Designing a nanobody against a DUF1573 domain

A proline, its rigid ring offering a small nonpolar surface, sits in one loop of the site on this target, a DUF1573 domain-containing protein from Flavobacteriales. The binder is a nanobody. All structures and binding outcomes here are computed predictions, not measurements.

Target sequence: MQEGAAEITFSKHEHDFGTIPEGEKAETVFEFKNTGKSALIITNAKATCGCTVPEWPKEPIAPGESGKISVIFNSKGRPGKNSKTVTLTTNTAKGKESVVIKANVTPKVKPS

Starting nanobody: EVQLVESGGGLVQAGGSLRLSCVASGITISDNAMAWYRQPPGNERDWVATIYRGETFYADSVKGRFTVSRDNAKNTLYLQMNSLEPEDTATYYCWDINNAIWGQGTLVTVSS

Predicted complex (target, then binder):
Amino acid sequence: MQEGAAEITFSKHEHDFGTIPEGEKAETVFEFKNTGKSALIITNAKATCGCTVPEWPKEPIAPGESGKISVIFNSKGRPGKNSKTVTLTTNTAKGKESVVIKANVTPKVKPS
Amino acid sequence: EVQLVESGGGLVQAGGSLRLSCVASGITISDNAMAWYRQPPGNERDWVATIYRGETFYADSVKGRFTVSRDNAKNTLYLQMNSLEPEDTATYYCWDINNAIWGQGTLVTVSS
């Protein structure tokens, strides 16, 4: 573990919640492995509006070790097709790594 | 020869402060990811803090009390430890993440 960059490999780059009713909070976990030669550092995790990343690993992740990113999508006020990007700022060669969540949100309220 | 040498440890009363230094020789640390770890007596090494490109990260147990920094002109990593508690008693190690090199450690003892 001398030269070379950290590298992050996700088990999935995308998660589709399918069709969910408006108002539901849907959660998924993106598992990853450090497949690089140096320890992996995640300095920030940001998501587009409607998603939160409540926790990400703050300590360095050694080569060959794994971690998890939890993502929560709040469907309130977001009917229809949604595609949201989660961006991690890292010490990998690209400097930024991303995953996507998708959902089709059915409106919960009908006028009457 | 490439090495990291920690210093600045010692005995301090609870509520006191210490500043640890980690001087690098044989390598330049200015762009490297650097970290502090600590090993309490009879326990495993625990992550304390990381610095990478001006971003700093801390374990929850030290956040707000410890500050990691570096002086590139002196090729030195620092850990400013304030409001020390007996639970901070440990041997403190610096780590160059890019080169996978550990220092030899400096002992900090916090008395009540």

Numbering runs sequentially along each chain, with no antibody scheme. At the start, the binder's framework Trp47 rests against target Lys58, Glu59 and that proline, Pro60. Binder Trp95 and Ile97, in CDR3, also meet Pro60, and Ile97 reaches target Ala39 and Ile41. Every mutation is made in the binder, on the best design so far.

Candidate 1. Phenylalanine 57 to leucine, in CDR2, comes with asparagine 98 to tyrosine, in CDR3. Phe57 lies against target Thr43, while Asn98 grazes target Gln2 and Ser38. Where is this candidate predicted to stand against the start? Result: ahead, so both mutations carry forward. Leu57 keeps Thr43 and adds target Lys58, and Tyr98 extends its light contacts to target Met1 and Asn91. A flexible leucine or a longer-reaching ring may help, but their effects cannot be separated.

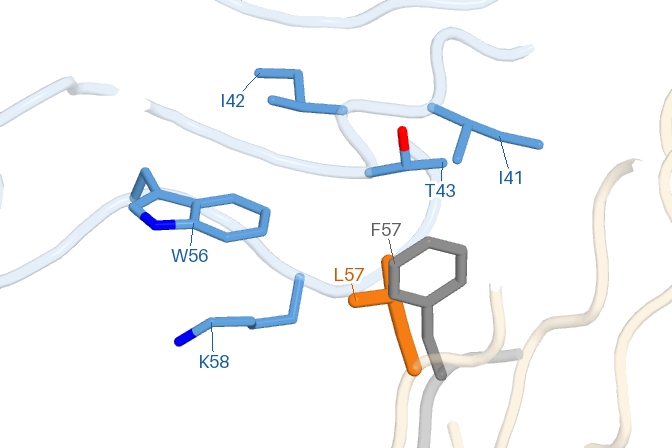
Phenylalanine 57 to leucine near target Thr43 and Lys58, with the old side chain gray, the new one orange and target residues blue. Only one of the repeated predictions is pictured each time, with dashes for its possible hydrogen bonds; the description keeps to bonds found in a majority of the models.

Candidate 2. Tyrosine 52 to histidine joins leucine 57 to aspartate, both in CDR2. Tyr52 contacts target Thr43 and Asn91, and Leu57 contacts Thr43 and Lys58. Does the pair sacrifice predicted binding strength? Result: yes, a great deal. No reliable bound arrangement emerges. Placing more polar groups, one of them charged, against the target may be costly because they must shed water.

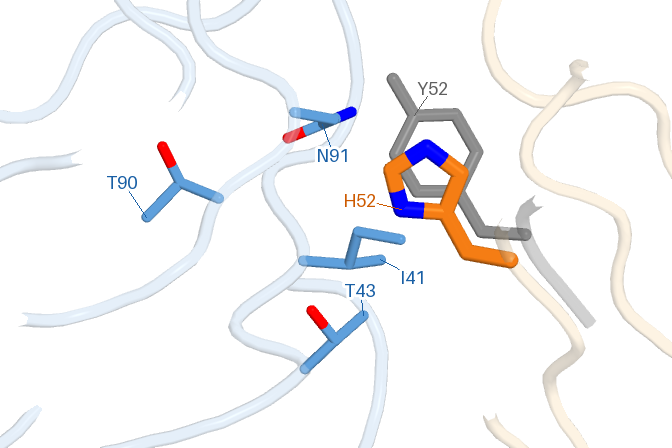
Tyrosine 52 to histidine near target Thr43 and Asn91.

Candidate 3. The mutations are threonine 50 to glutamine, tyrosine 98 to phenylalanine and asparagine 99 to alanine. Thr50, in CDR2, rests on target Ile41. Tyr98 brushes target Met1, Gln2, Ser38 and Asn91, and Asn99 only Gln2. Is the predicted effect beneficial, detrimental or neutral? Result: strongly detrimental. The model cannot place the binder with confidence. A longer polar side chain may crowd Ile41, though the lost tyrosine hydroxyl or asparagine amide could also matter.

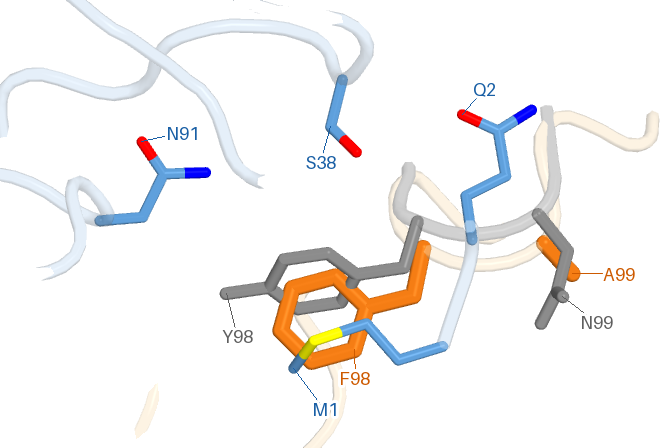
Tyrosine 98 to phenylalanine and asparagine 99 to alanine, overlaid on the earlier design's pose near target Met1, Gln2, Ser38 and Asn91.

Candidate 4. Tyrosine 52 to isoleucine replaces the ring that lies against target Thr43 and Asn91. How does its predicted binding compare with the best design so far? Result: it moves ahead, and Ile52 is kept. The new side chain packs against target Ile41 instead, while binder Ile97 loses its packing with target Pro60. This lone mutation earns the credit, probably because two branched hydrocarbon side chains fit well together.

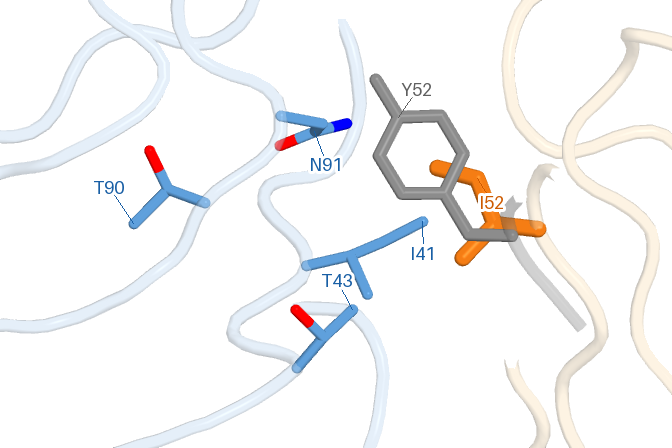
Tyrosine 52 to isoleucine among target Ile41, Thr43 and Asn91.

Candidate 5. Alanine 33 to valine enlarges a CDR1 residue that just reaches target Ile41. Is predicted strength sacrificed? Result: yes, severely. Val33 presses against Ile41, and binder Ile52 gains contact with target Thr43. These added contacts do not explain the loss, though the space may be too tight for a branched side chain.

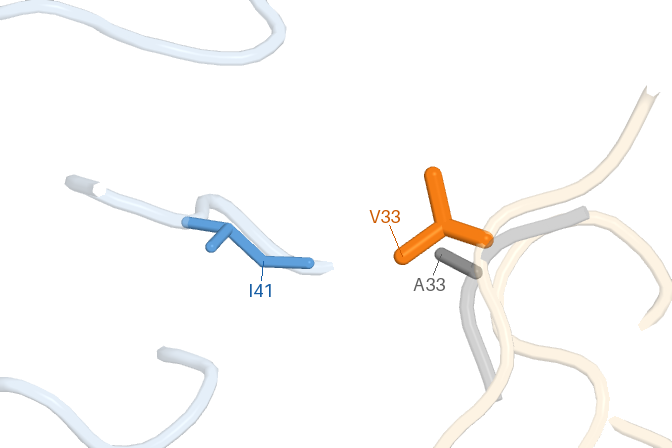
Alanine 33 to valine beside target Ile41.

Candidate 6. Aspartate 31 to asparagine removes a charge from a CDR1 position with no lasting target contact. Which label fits the prediction: beneficial, detrimental or neutral? Result: roughly neutral, and the mutation is not adopted. Asn31 also stays clear of the target, which probably explains the indifference. Binder Arg53 gains a hydrogen bond to the backbone of target Thr90, without evident benefit.

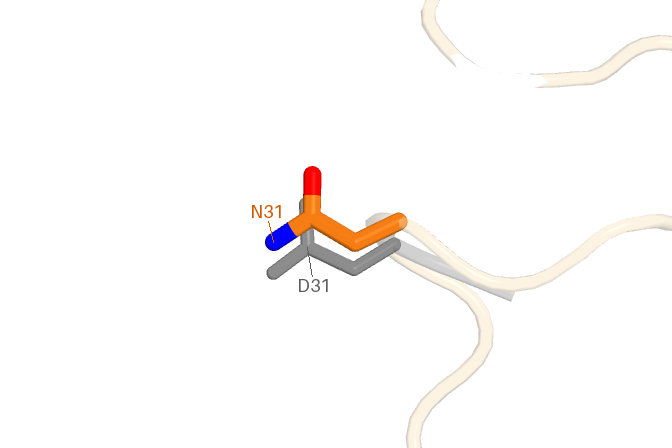
Aspartate 31 to asparagine, with no target residue near enough to draw.

Candidate 7. Aspartate 31 to asparagine returns with glutamate 55 to glutamine, in CDR2, and alanine 100 to glutamine, in CDR3. Only Glu55 has a steady contact, a hydrogen bond to target Thr43. Where does predicted binding stand now? Result: ahead of the best design so far, and all three carry forward. Gln55 keeps the bond and also packs against Thr43, Gln100 hydrogen-bonds to the backbone of target Lys37, and Asn31 remains out of contact. Since Asn31 alone changes little, one or both glutamines are probably responsible. Their amides can donate and accept hydrogen bonds without burying a charge.

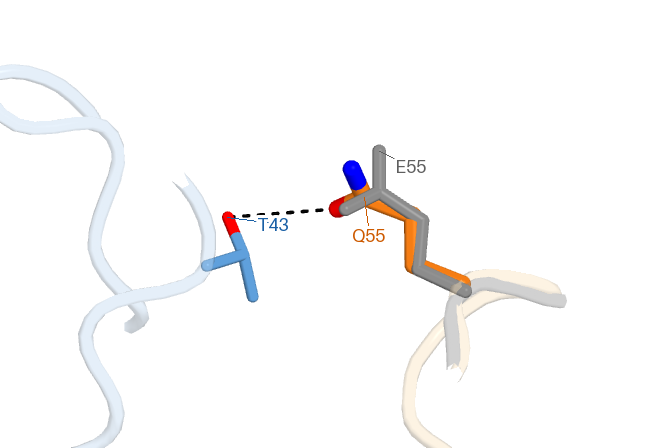
Glutamate 55 to glutamine beside target Thr43.

Candidate 8. This combines arginine 53 to isoleucine, tyrosine 98 to asparagine and glutamine 100 to glycine. Arg53, in CDR2, forms a salt bridge with target Glu3. Tyr98 now lies against target Met1 and Glu3 and hydrogen-bonds to Asn91, while Gln100 holds the target Lys37 backbone. Do these mutations cost predicted strength? Result: yes, heavily. Ile53 and Gly100 make no steady contact, and Asn98 merely skims target Gln2 and Ser38. Binder Ile52 also shifts from target Ile41 to Thr43. Losing three polar links together probably outweighs a new bond from binder Gln55 to the Thr43 backbone.

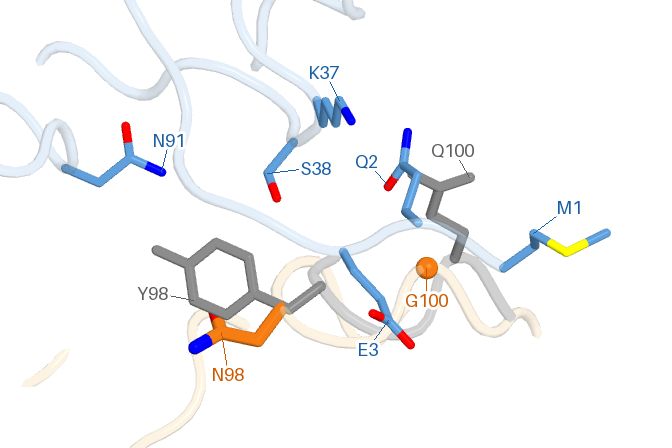
Tyrosine 98 to asparagine and glutamine 100 to glycine near target Met1, Glu3, Lys37 and Asn91.

Candidate 9. Asparagine 31 to aspartate and isoleucine 52 to tyrosine restore two starting residues. Asn31 has no steady partner, and Ile52 sits against target Ile41. Is the pair predicted to be beneficial, detrimental or neutral? Result: very detrimental. Asp31 stays out of contact, Tyr52 trades Ile41 for target Asn91, and binder Tyr98 loses its bond to Asn91, although binder Trp95 and Ile97 gain packing. Candidates 4 and 6 point to position 52 as the likely cause, perhaps because the two tyrosines compete for Asn91.

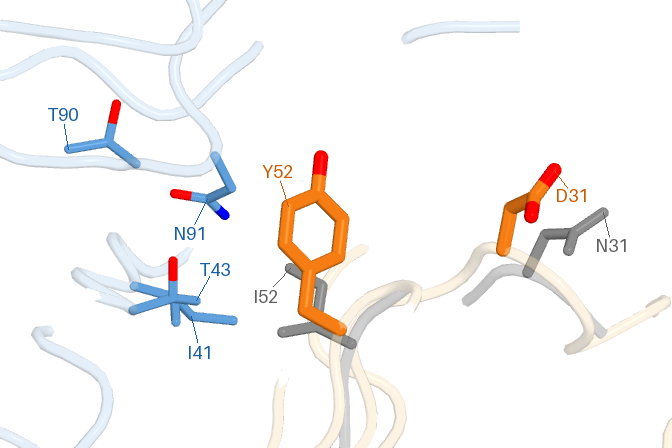
Isoleucine 52 to tyrosine and asparagine 31 to aspartate, shown with target Ile41, Thr43 and Asn91.

Candidate 10. The mutations are arginine 53 to serine, isoleucine 97 to valine and tyrosine 98 to arginine. Arg53 pairs with target Glu3, Ile97 lightly touches target Ala39, Ile41 and Pro60, and Tyr98 engages target Met1, Glu3 and Asn91. Where is this candidate expected to stand? Result: behind the best design so far. Val97 settles against Ala39 and Ile41, but Ser53 has no steady contact and Arg98 only grazes target Ser38. The relocated arginine does not restore the salt bridge, suggesting that a charge helps only when well placed.

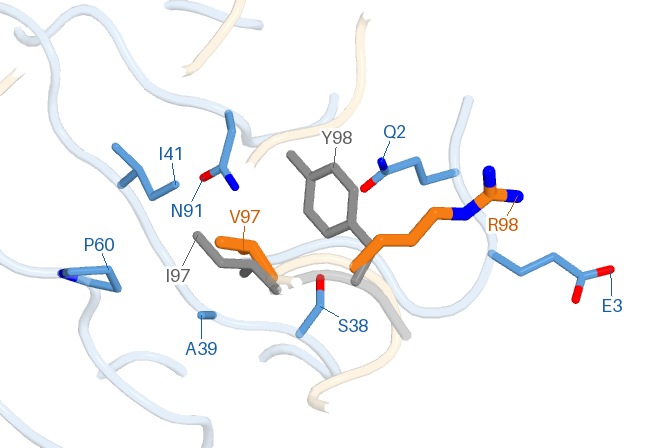
Tyrosine 98 to arginine and isoleucine 97 to valine near target Glu3, Ser38, Ala39 and Ile41.

Candidate 11. Isoleucine 52 to tyrosine, leucine 57 to phenylalanine and tyrosine 98 to asparagine replace residues touching target Ile41, Thr43 and the Met1, Glu3 and Asn91 patch, respectively. Does predicted strength suffer? Result: yes, greatly. Tyr52 meets Thr43 and Asn91, Phe57 meets Thr43 and target Lys58, and Asn98 barely reaches target Ser38. Binder Gln55 loses its bond to Thr43, possibly crowded by the two rings. The mutations undo the gains of candidates 1 and 4 together, so none can be singled out.

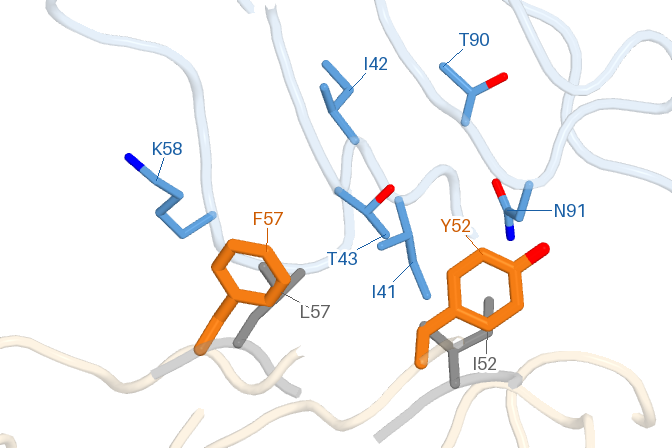
Leucine 57 to phenylalanine and isoleucine 52 to tyrosine around target Ile41, Thr43, Lys58 and Asn91.

Candidate 12. Leucine 57 to phenylalanine is paired with tyrosine 98 to serine. Leu57 rests on target Thr43, and Tyr98 spans target Met1, Glu3 and Asn91. Beneficial, detrimental or neutral for predicted binding? Result: detrimental. Phe57 keeps Thr43, but binder Gln55 loses both its bond and its packing there. Ser98 only brushes target Gln2. Serine has a hydroxyl but presumably lacks tyrosine's reach, and the ring at 57 may again displace Gln55.

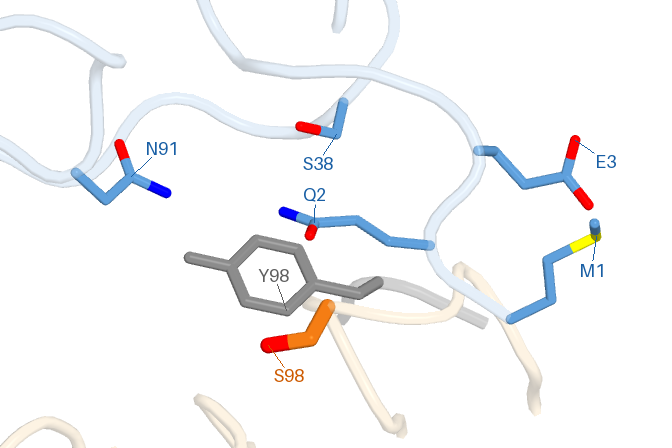
Tyrosine 98 to serine near target Met1, Gln2, Glu3 and Asn91.

Candidate 13. Threonine 50 to glutamate accompanies tryptophan 95 to tyrosine and tyrosine 98 to aspartate. Thr50 skims target Ile41 and Pro60, Trp95 lies against Pro60, and Tyr98 contacts target Met1, Glu3 and Asn91. How does predicted binding compare with the best design so far? Result: far behind. No dependable complex is modelled. Plausible causes include a charge beside nonpolar Ile41, repulsion between Asp98 and Glu3, and a smaller ring over Pro60.

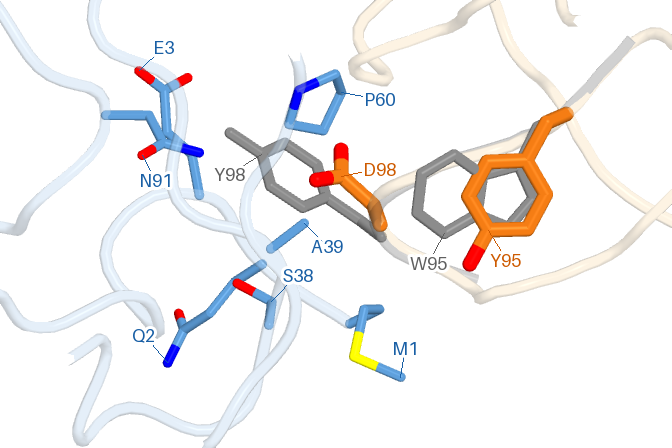
Tyrosine 98 to aspartate and tryptophan 95 to tyrosine, overlaid on the earlier design's pose near target Glu3, Pro60 and Asn91.

Candidate 14. Arginine 53 to glutamine and leucine 57 to tryptophan replace the salt-bridge partner of target Glu3 and a residue resting on target Thr43. Is predicted strength sacrificed? Result: yes, by a wide margin. The binder's placement becomes uncertain. Neutral glutamine cannot form a salt bridge, and tryptophan may be too bulky beside Thr43. Either or both could be responsible.

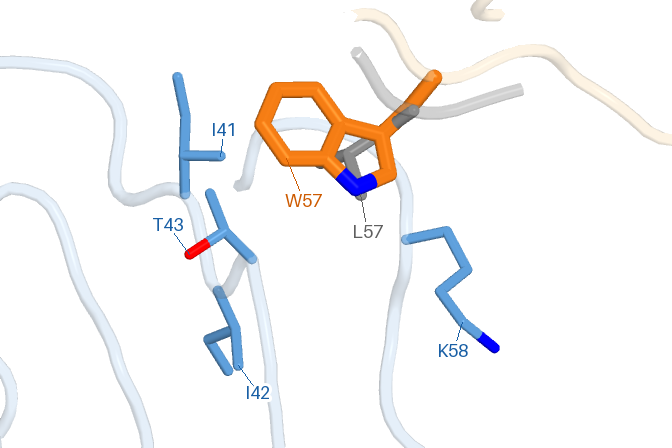
Leucine 57 to tryptophan near target Thr43 and Lys58.

Candidate 15. Isoleucine 52 to tyrosine, leucine 57 to valine and tyrosine 98 to threonine again alter the contacts with target Ile41, Thr43 and the Met1, Glu3 and Asn91 patch. Is the predicted effect beneficial, detrimental or neutral? Result: detrimental. Tyr52 moves to Asn91, Thr98 has no steady contact, and Val57 touches target Thr43, Trp56 and Lys58. Binder Tyr37 and Trp95 gain packing on target Pro60 and Ala39, respectively. These additions may cushion the loss, but the contacts do not settle why it is milder than in candidate 9.

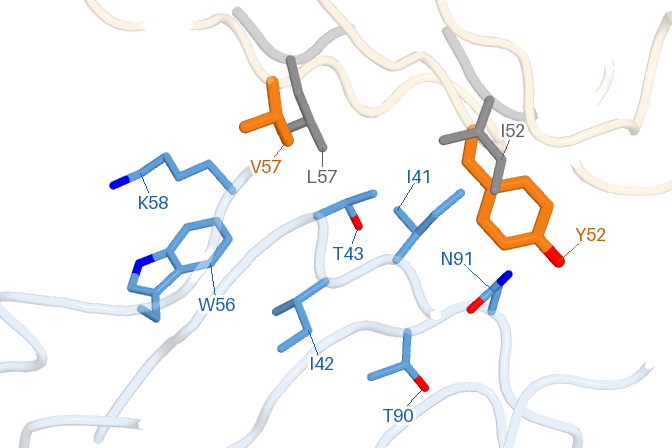
Leucine 57 to valine and isoleucine 52 to tyrosine near target Ile41, Thr43, Trp56, Lys58 and Asn91.

Candidate 16. Isoleucine 97 to threonine comes with tyrosine 98 to lysine. Ile97 grazes target Ala39, Ile41 and Pro60, while Tyr98 engages target Met1, Glu3 and Asn91. Where is this candidate predicted to stand? Result: far behind the best design so far. Thr97 packs against Ala39 and forms a backbone-to-backbone hydrogen bond with it, and Lys98 lies against target Gln2 without pairing with Glu3. These contacts apparently cannot replace those of the tyrosine and the bond from binder Gln55 to target Thr43, which is also lost.

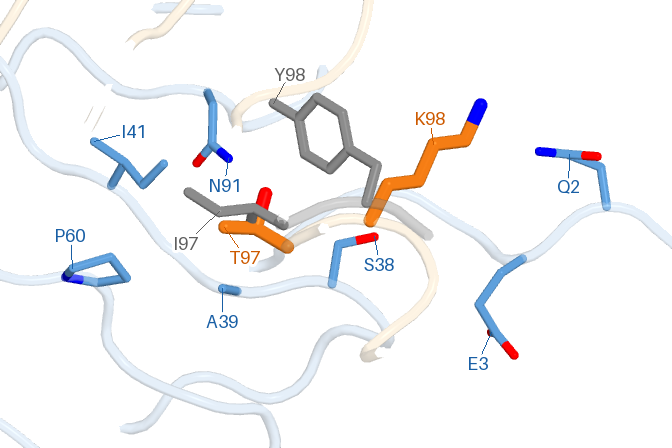
Tyrosine 98 to lysine and isoleucine 97 to threonine near target Gln2, Glu3, Ala39 and Asn91.

The best design overall is candidate 7, carrying Asn31, Ile52, Gln55, Leu57, Tyr98 and Gln100. It is predicted to bind far better than the start, with moderate confidence in the modelled interface.

Final nanobody: EVQLVESGGGLVQAGGSLRLSCVASGITISNNAMAWYRQPPGNERDWVATIIRGQTLYADSVKGRFTVSRDNAKNTLYLQMNSLEPEDTATYYCWDIYNQIWGQGTLVTVSS

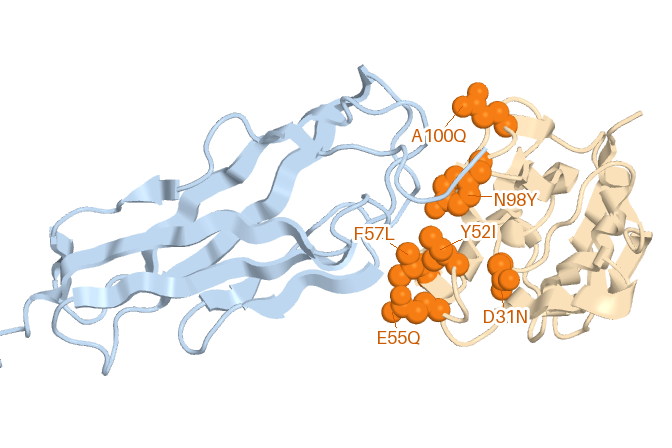
The whole final complex, with the target pale blue, the binder pale orange and side chains that differ from the start as orange spheres.

The predictions favor compact nonpolar contacts supported by well-placed polar ones. Binder Ile52 against target Ile41 is the one gain shown in isolation. Binder Trp47 and Trp95 cover target Pro60, while a modest aliphatic Leu57 and a neutral Gln55 share target Thr43. Binder Arg53 supplies a positive charge for target Glu3, Tyr98 offers a ring to target Met1 and Glu3 and a hydrogen bond to Asn91, and Gln100 reaches the target Lys37 backbone. Binder position 31 seems indifferent between aspartate and asparagine.

The predictions disfavor valine in place of binder Ala33 and a return to tyrosine at 52. They also caution against long polar side chains at 50, large rings or aspartate at 57, and replacing Arg53 or Tyr98, although those mutations appear only in combinations, leaving their individual costs uncertain.